# Changes along a minibinder interface with glutaredoxin-2

The surface covered by the binder had two parts: a greasy helix near the target's N terminus, and a cysteine- and tyrosine-bearing patch bordered by charged side chains. The target was mitochondrial glutaredoxin-2 from Pterygota, and the binder was a 74-residue minibinder with three helices.

Target sequence: MKYFFIIFIISCYFFMGLRSSTMVNMEGPVAKFVKEQIPKEKVVIFSKSYCPYCKMAKEVFDKLSQKYYALELDQREDGEEIQDVLKEITGARSVPRVFINGNFVGGGSDVKALQEKGELVKLLQ

Starting binder sequence: QPFTKKDLMDFAEDAFARFAAKLLERAENGELSDAELERKLLEFLELQRRFAEGRGAQDRYQVIQDLEKALANL

The two are predicted to dock like this:
Amino acid sequence: MKYFFIIFIISCYFFMGLRSSTMVNMEGPVAKFVKEQIPKEKVVIFSKSYCPYCKMAKEVFDKLSQKYYALELDQREDGEEIQDVLKEITGARSVPRVFINGNFVGGGSDVKALQEKGELVKLLQ
Amino acid sequence: QPFTKKDLMDFAEDAFARFAAKLLERAENGELSDAELERKLLEFLELQRRFAEGRGAQDRYQVIQDLEKALANL
């Protein structure tokens, strides 16, 4: 009984994921560009300018007086392909995708949780 | 500024995936009683139903916010 419910949830969640599945060339110029941006600055945020979770992440770094580099995907022609590349790298197309010292740390809620636990400063070394 | 339909689907896919993964992790680690697991599964299914039946972007965004809160409590 318990495993049936777990399998059912996994099945439902995979069906949600299939709706957004898109082939992306991880050897192409957009994938190369994304991979180059990730380690380029201490804090890199793949963002959309109107997104509340993106604003949440930026506010966390602002309160720490930590400079961040934000790439606004809604202002780029290749923004959708960048999101597809980020899905392959991070597991999701959602924004923000936040990287610290080249390492993926999560979205906006994750960054806020790290700050509230006092763990974010360790990642910013 | 209103979210696009694609934005909402991207958020939902991520949030439901993270909820399912965390629930499975806690179940595998023996951190949940049978009653707790059933309650969390029913909560997950109700959130999925609300998202699917949402009438517009704001309804669906509210479901995502509720899901993020539920995930934080897992």

Every structure, and every verdict on whether a change helped, hurt or preserved binding, was computed rather than measured. Each variant was made from the parent sequence, meaning the best design up to that point.

## The binder's N-terminal end and the target's cysteine patch

The first variant changed glutamine 1 to asparagine and aspartate 10 to isoleucine. Binder Gln1 had rested on target Tyr50, and Asp10 had formed a salt bridge with target Arg93. With these changes in place, the binder was predicted to bind far worse. No reliable arrangement of the complex emerged, so new contacts could not be read. Depriving the arginine of its acidic partner was a plausible cause, though the two changes were not separated.

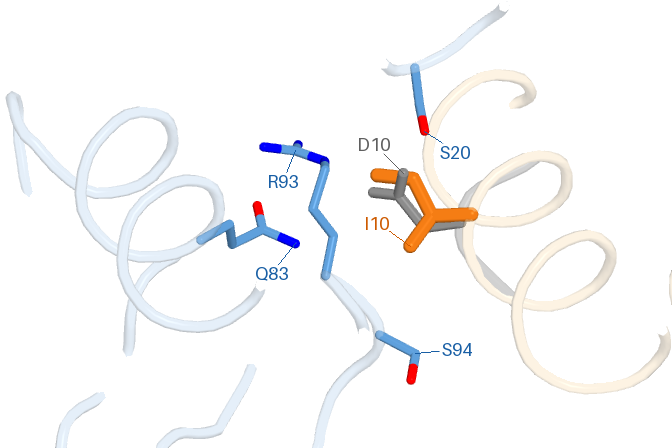
Aspartate 10 to isoleucine, overlaid on the earlier pose near target Ser20, Gln83, Arg93 and Ser94, with the old side chain gray, the new one orange and target residues blue. Throughout, dashed lines are the polar contacts of just the one model drawn; the discussion ignores those that don't recur across predictions.

Next came phenylalanine 3 to methionine and tyrosine 61 to phenylalanine. Binder Phe3 had lain against target Cys51 and Pro52, and Tyr61 against target Tyr53. This variant was predicted to outbind the parent sequence, and both changes were kept. Met3 preserved the old contacts, while Phe61 reached target Pro52 as well as Tyr53. A flexible thioether and a ring without its hydroxyl may have fitted this largely nonpolar patch more closely, although some packing along the binder's first helix was lost.

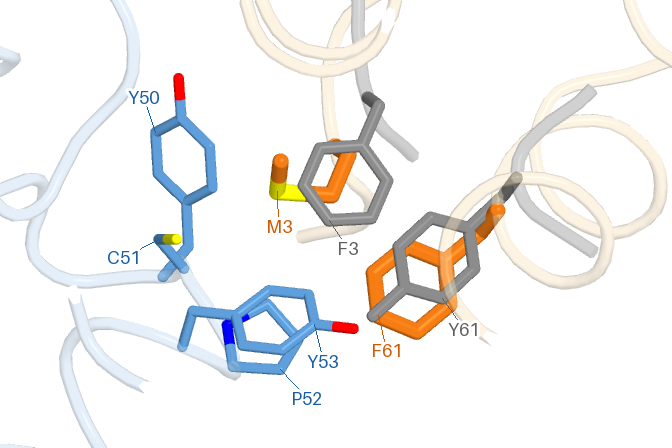
Phenylalanine 3 to methionine and tyrosine 61 to phenylalanine, with target Tyr50, Cys51, Pro52 and Tyr53.

## The target's N-terminal helix and the tyrosine edges

Alanine 52 to leucine altered a site in the binder's second helix that had no lasting target contact. Relative to the parent sequence, it seemed to leave modelled complex formation unaffected, and it was not kept. Leu52 met target Phe14 and the binder shifted, gaining contacts with target Arg19 and Phe15 but losing one with Ile6. The added contacts brought no evident benefit.

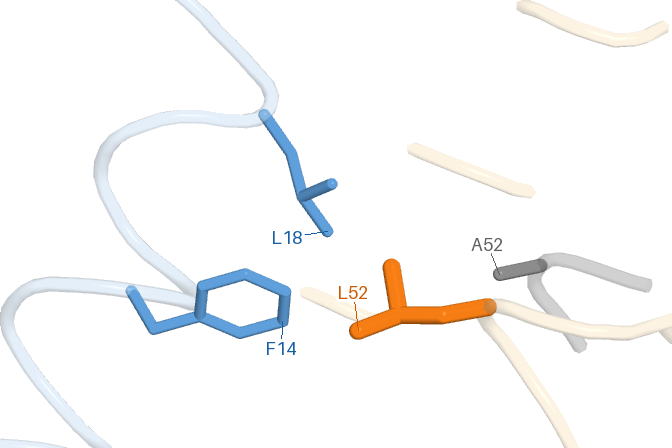
Alanine 52 to leucine, with target Phe14 and Leu18.

Glutamine 1 to leucine was paired with glutamate 68 to glutamine. Binder Gln1 had leaned on target Tyr50, while Glu68, in the third helix, had only grazed target Tyr53 and Ser109. The computed effect on binding was unfavorable. In a shifted pose, Leu1 merely brushed target Pro52, Gln68 stayed marginal, and binder Met3 left target Cys51. Looser packing of the binder's opening loop may have been responsible, but the lost charge at position 68 could also have mattered.

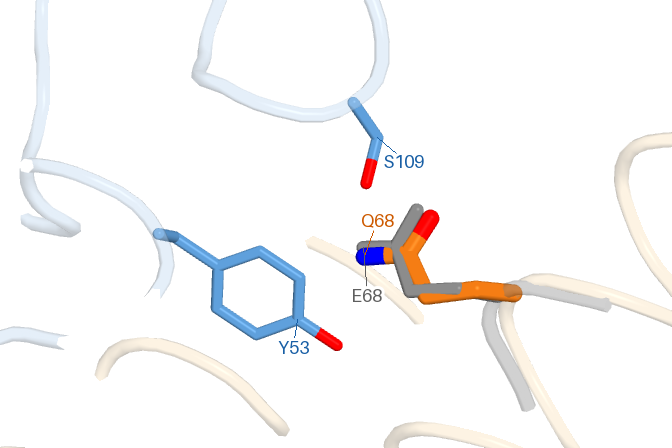
Glutamate 68 to glutamine, with target Tyr53 and Ser109.

Another variant combined glutamine 1 to glutamate with leucine 24 to phenylalanine. Binder Gln1 had packed against target Tyr50, and Leu24, in the first helix, had skimmed target Ile7 and Ile10. In brief, the prediction was much worse. Glu1 hardly reached the tyrosine and binder Met3 again lost target Cys51, although Phe24 settled on target Ile7 and binder Ile64 gained target Tyr53. A disturbed opening loop was again a candidate cause, as was the bulk of the new ring.

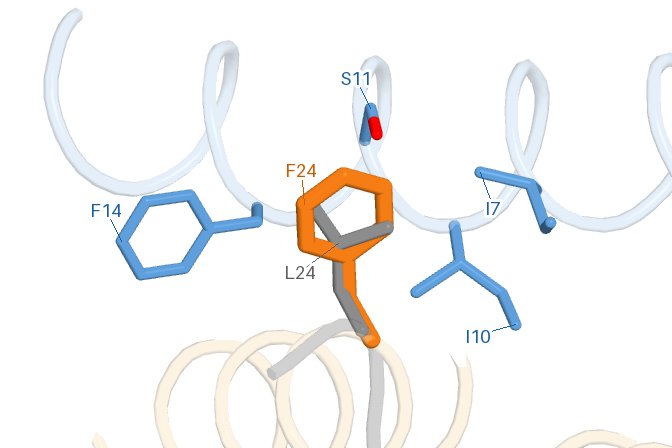
Leucine 24 to phenylalanine, with target Ile7, Ile10, Ser11 and Phe14.

Leucine 41 to methionine, in the second helix, came with glutamate 68 to aspartate. Binder Leu41 had touched target Ile6, and Glu68 had barely reached target Tyr53 and Ser109. Put simply, the pair was predicted to make the binder stick more tightly, and it entered the parent sequence. The pose shifted, placing Met41 among target Phe4, Phe5 and Phe8, while Asp68 hydrogen-bonded to target Tyr53 and Ser109. Methionine adapts well to aromatic clusters, and the shorter acid may have been better placed for the hydroxyls, but neither change could be credited alone.

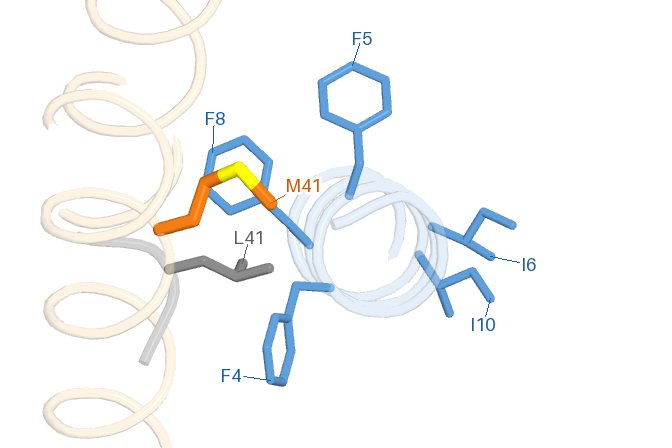
Leucine 41 to methionine, with target Phe4, Phe5, Ile6, Phe8 and Ile10.

## The charged border

Lysine 6 to phenylalanine and phenylalanine 16 to methionine both fell in the first helix. Binder Lys6 had lain against target Glu80, close to the like charge of target Arg93, and Phe16 had rested on target Phe15. With both in place, the binder was expected to bind less well. Phe6 only grazed target Arg19, Met16 touched target Phe15 and Met16, and other packing on the target's N-terminal helix fell away. An aromatic ring was probably a poor match for the charged surroundings of binder position 6.

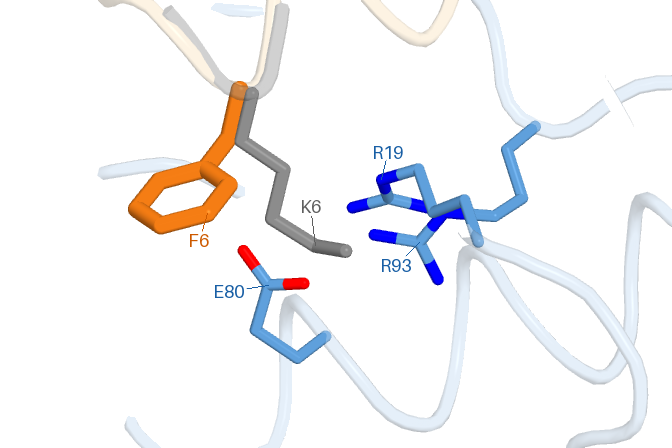
Lysine 6 to phenylalanine, with target Arg19, Glu80 and Arg93.

Lysine 6 to arginine was then tried alone, at the same site beside target Glu80 and Arg93. This binder matched the parent sequence in predicted binding and was not adopted. Arg6 formed a salt bridge with the glutamate but remained near the target's arginine, and a shift in pose cost packing on target Phe8 and Phe15. The gain and the losses may have cancelled.

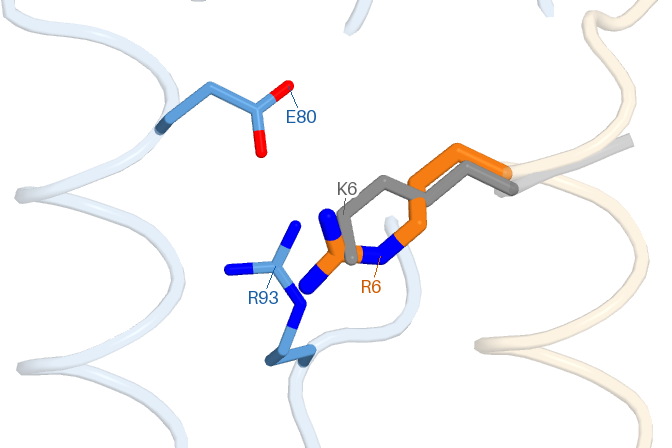
Lysine 6 to arginine, with target Glu80 and Arg93.

Aspartate 7 to leucine was combined with phenylalanine 44 to tyrosine. Binder Asp7 had made a salt bridge with target Lys48 and a hydrogen bond to target Tyr50, while Phe44 had covered target Phe8 and Cys12. Relative to the parent sequence, the pair strongly disfavored modelled complex formation. Tyr44 kept the same partners, whereas Leu7 lay on target Tyr50 and Cys51 without the polar bonds. Their loss was the likelier cause, and new contacts nearby did not appear to compensate.

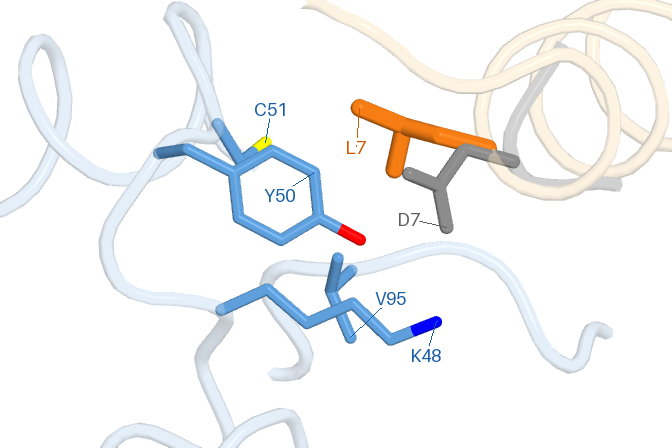
Aspartate 7 to leucine, with target Lys48, Tyr50, Cys51 and Val95.

## The faces of the binder's first and second helices

Alanine 52 to leucine was tried again in the current parent sequence, where the alanine still lacked a steady partner. The computed effect on binding was neutral, and alanine stayed. This time Leu52 met target Phe15, suggesting that extra nonpolar contact here added little, whichever ring it reached.

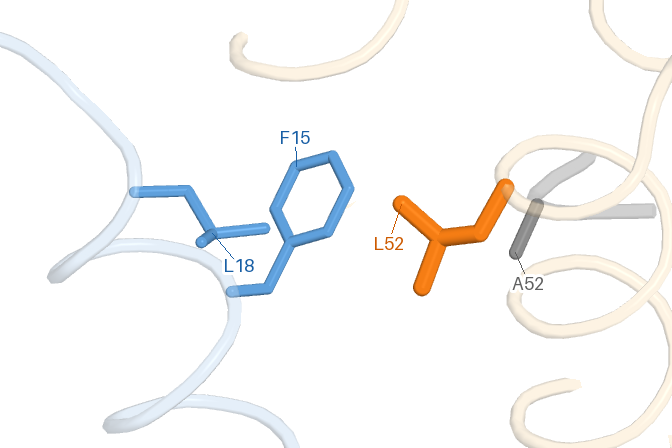
Alanine 52 to leucine, with target Phe15 and Leu18.

Alanine 15 to phenylalanine enlarged a first-helix residue that had made no consistent target contact. In a word, the prediction was better, and the change was carried forward. The new ring packed against target Tyr53. Binder Met3 also gained target Tyr50, Asp10 hydrogen-bonded to target Gln83, and Asp14 settled on target Ser94, while binder Gln48 and Ile64 lost contacts. As the sole change, it earned the credit, probably by filling unused space beside the tyrosine.

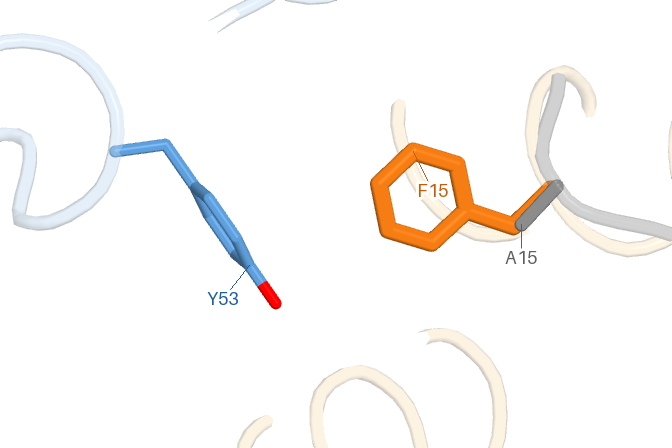
Alanine 15 to phenylalanine, with target Tyr53.

Aspartate 7 to valine came with phenylalanine 15 to valine. Binder Asp7 had bonded to target Lys48 and Tyr50, and binder Phe15 had leaned on target Tyr53. Put simply, this binder was predicted to stick far less tightly. Its placement was too uncertain to assign contacts. Valine offers neither a carboxylate nor the reach of a ring, and its branched shape suits helices poorly, so either change could have hurt.

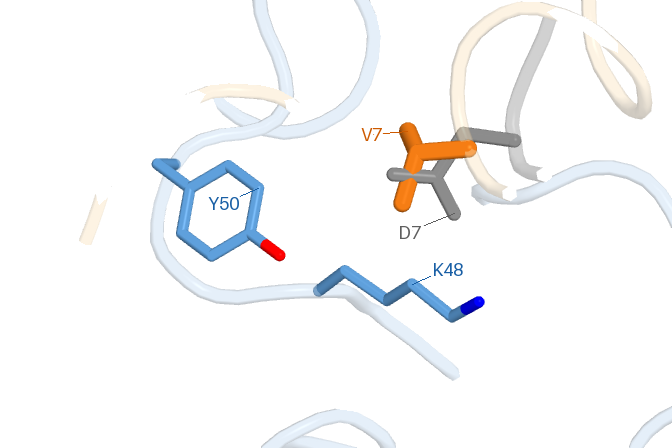
Aspartate 7 to valine, with target Lys48 and Tyr50.

The next variant changed phenylalanine 11 to methionine and methionine 41 to alanine. Binder Phe11 had nestled among target Cys51, Tyr53, Ser94 and Val95, and Met41 among target Phe4, Phe5 and Phe8. With both changes in place, predicted binding was about the same, and the parent sequence stood. Met11 retained only target Tyr53, and Ala41 had no steady partner. The contacts did not explain why losing so much packing cost so little.

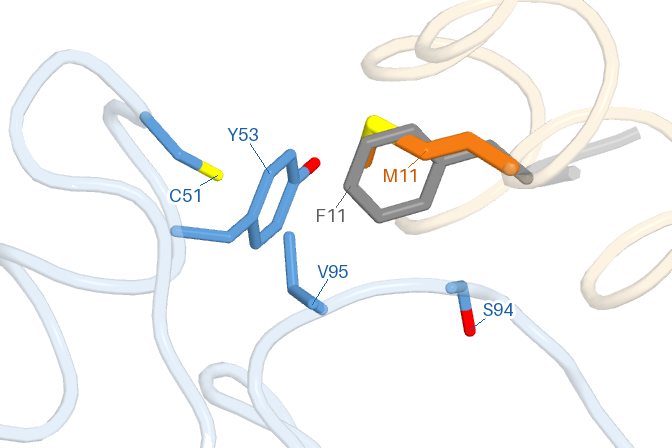
Phenylalanine 11 to methionine, with target Cys51, Tyr53, Ser94 and Val95.

## The cysteine patch and its periphery

Methionine 3 to leucine was paired with leucine 45 to isoleucine. Binder Met3 had spanned target Tyr50, Cys51 and Pro52, while Leu45, in the second helix, had brushed target Ser11. The variant was predicted to match the parent sequence and was set aside. Leu3 kept the same partners and Ile45 had none, suggesting that another nonpolar side chain of similar size could serve in the loop.

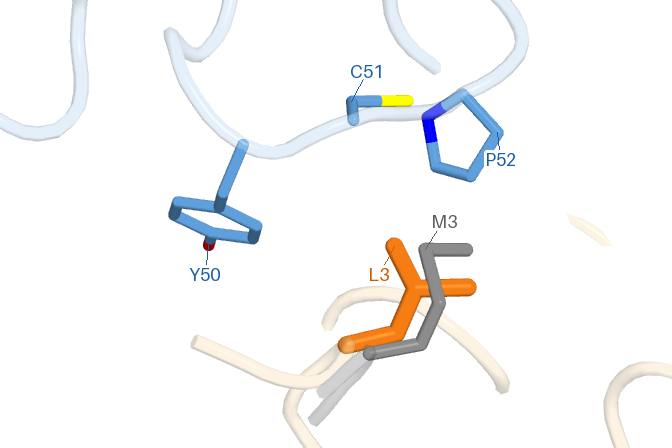
Methionine 3 to leucine, with target Tyr50, Cys51 and Pro52.

Proline 2 to asparagine came with leucine 67 to valine. Binder Pro2 had skimmed target Tyr50, and Leu67, in the third helix, had made no lasting target contact. Relative to the parent sequence, modelled complex formation seemed unaffected, and neither change was kept. Asn2 and Val67 remained just as peripheral, which probably explained the tolerance.

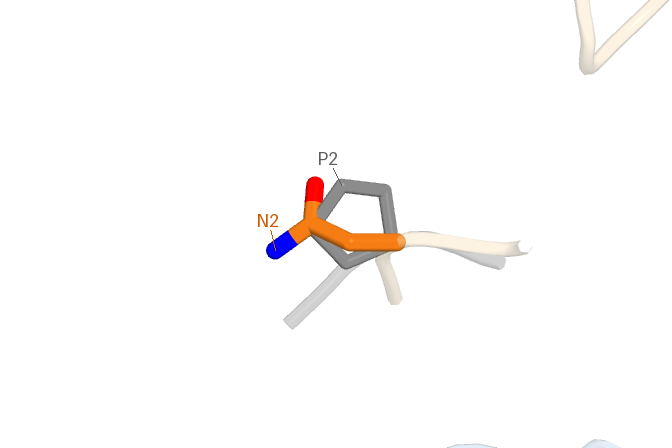
Proline 2 to asparagine, with no target residue near enough to be drawn.

Phenylalanine 11 to tyrosine was combined with alanine 20 to methionine. Binder Phe11 had touched target Cys51, Tyr53, Ser94 and Val95, and Ala20 had touched target Cys12. The computed effect was neutral, leaving the parent sequence unchanged. Tyr11 lost target Cys51 but hydrogen-bonded to the backbone of target Val95, while Met20 added target Phe8. The new bond may only have repaid the cost of removing water from the hydroxyl.

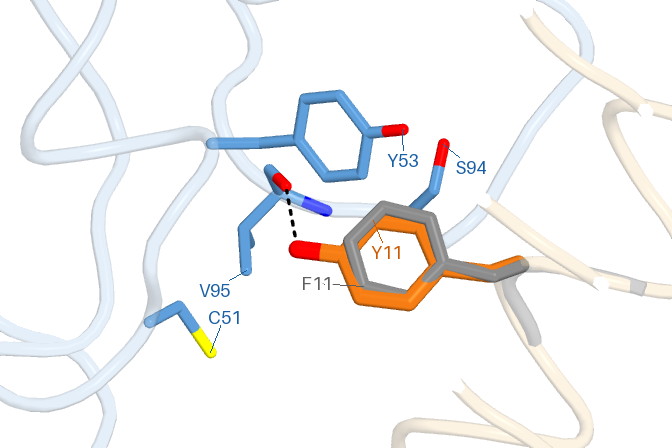
Phenylalanine 11 to tyrosine, with target Cys51, Tyr53, Ser94 and Val95.

## The interface as a whole

The best design carried phenylalanine 3 to methionine, alanine 15 to phenylalanine, leucine 41 to methionine, tyrosine 61 to phenylalanine and glutamate 68 to aspartate. It was predicted to bind far better than the starting design, and its interface was modelled with confidence.

Final binder sequence: QPMTKKDLMDFAEDFFARFAAKLLERAENGELSDAELERKMLEFLELQRRFAEGRGAQDRFQVIQDLDKALANL

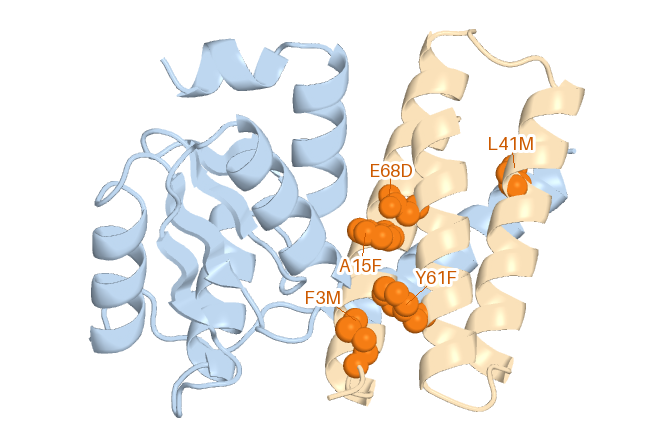
The whole final complex, with the target pale blue, the binder pale orange and side chains that differ from the start as orange spheres.

The predictions favored nonpolar cover over target Tyr50 through Tyr53: methionine or leucine at binder position 3, and phenylalanines at 15 and 61, with the clearest evidence for 15. Around this patch they favored acids with specific partners, namely binder Asp7 for target Lys48 and Tyr50, Asp10 for target Arg93 and Gln83, and Asp68 for target Tyr53 and Ser109. Binder Glu13, Asp14 and Arg18 formed salt bridges with target Lys87, Arg97 and Asp110 respectively, but were never varied.

Binder position 11 tolerated methionine or tyrosine in place of phenylalanine, and position 6 took lysine or arginine. The target's N-terminal helix was met mostly by nonpolar side chains, yet extra bulk at binder positions 20 and 52 brought no predicted gain, and a variant with alanine at 41 held level. The predictions argued against replacing binder Gln1 and against hydrophobic residues at positions 6, 7 and 10, although each of those warnings came from variants that carried a second change.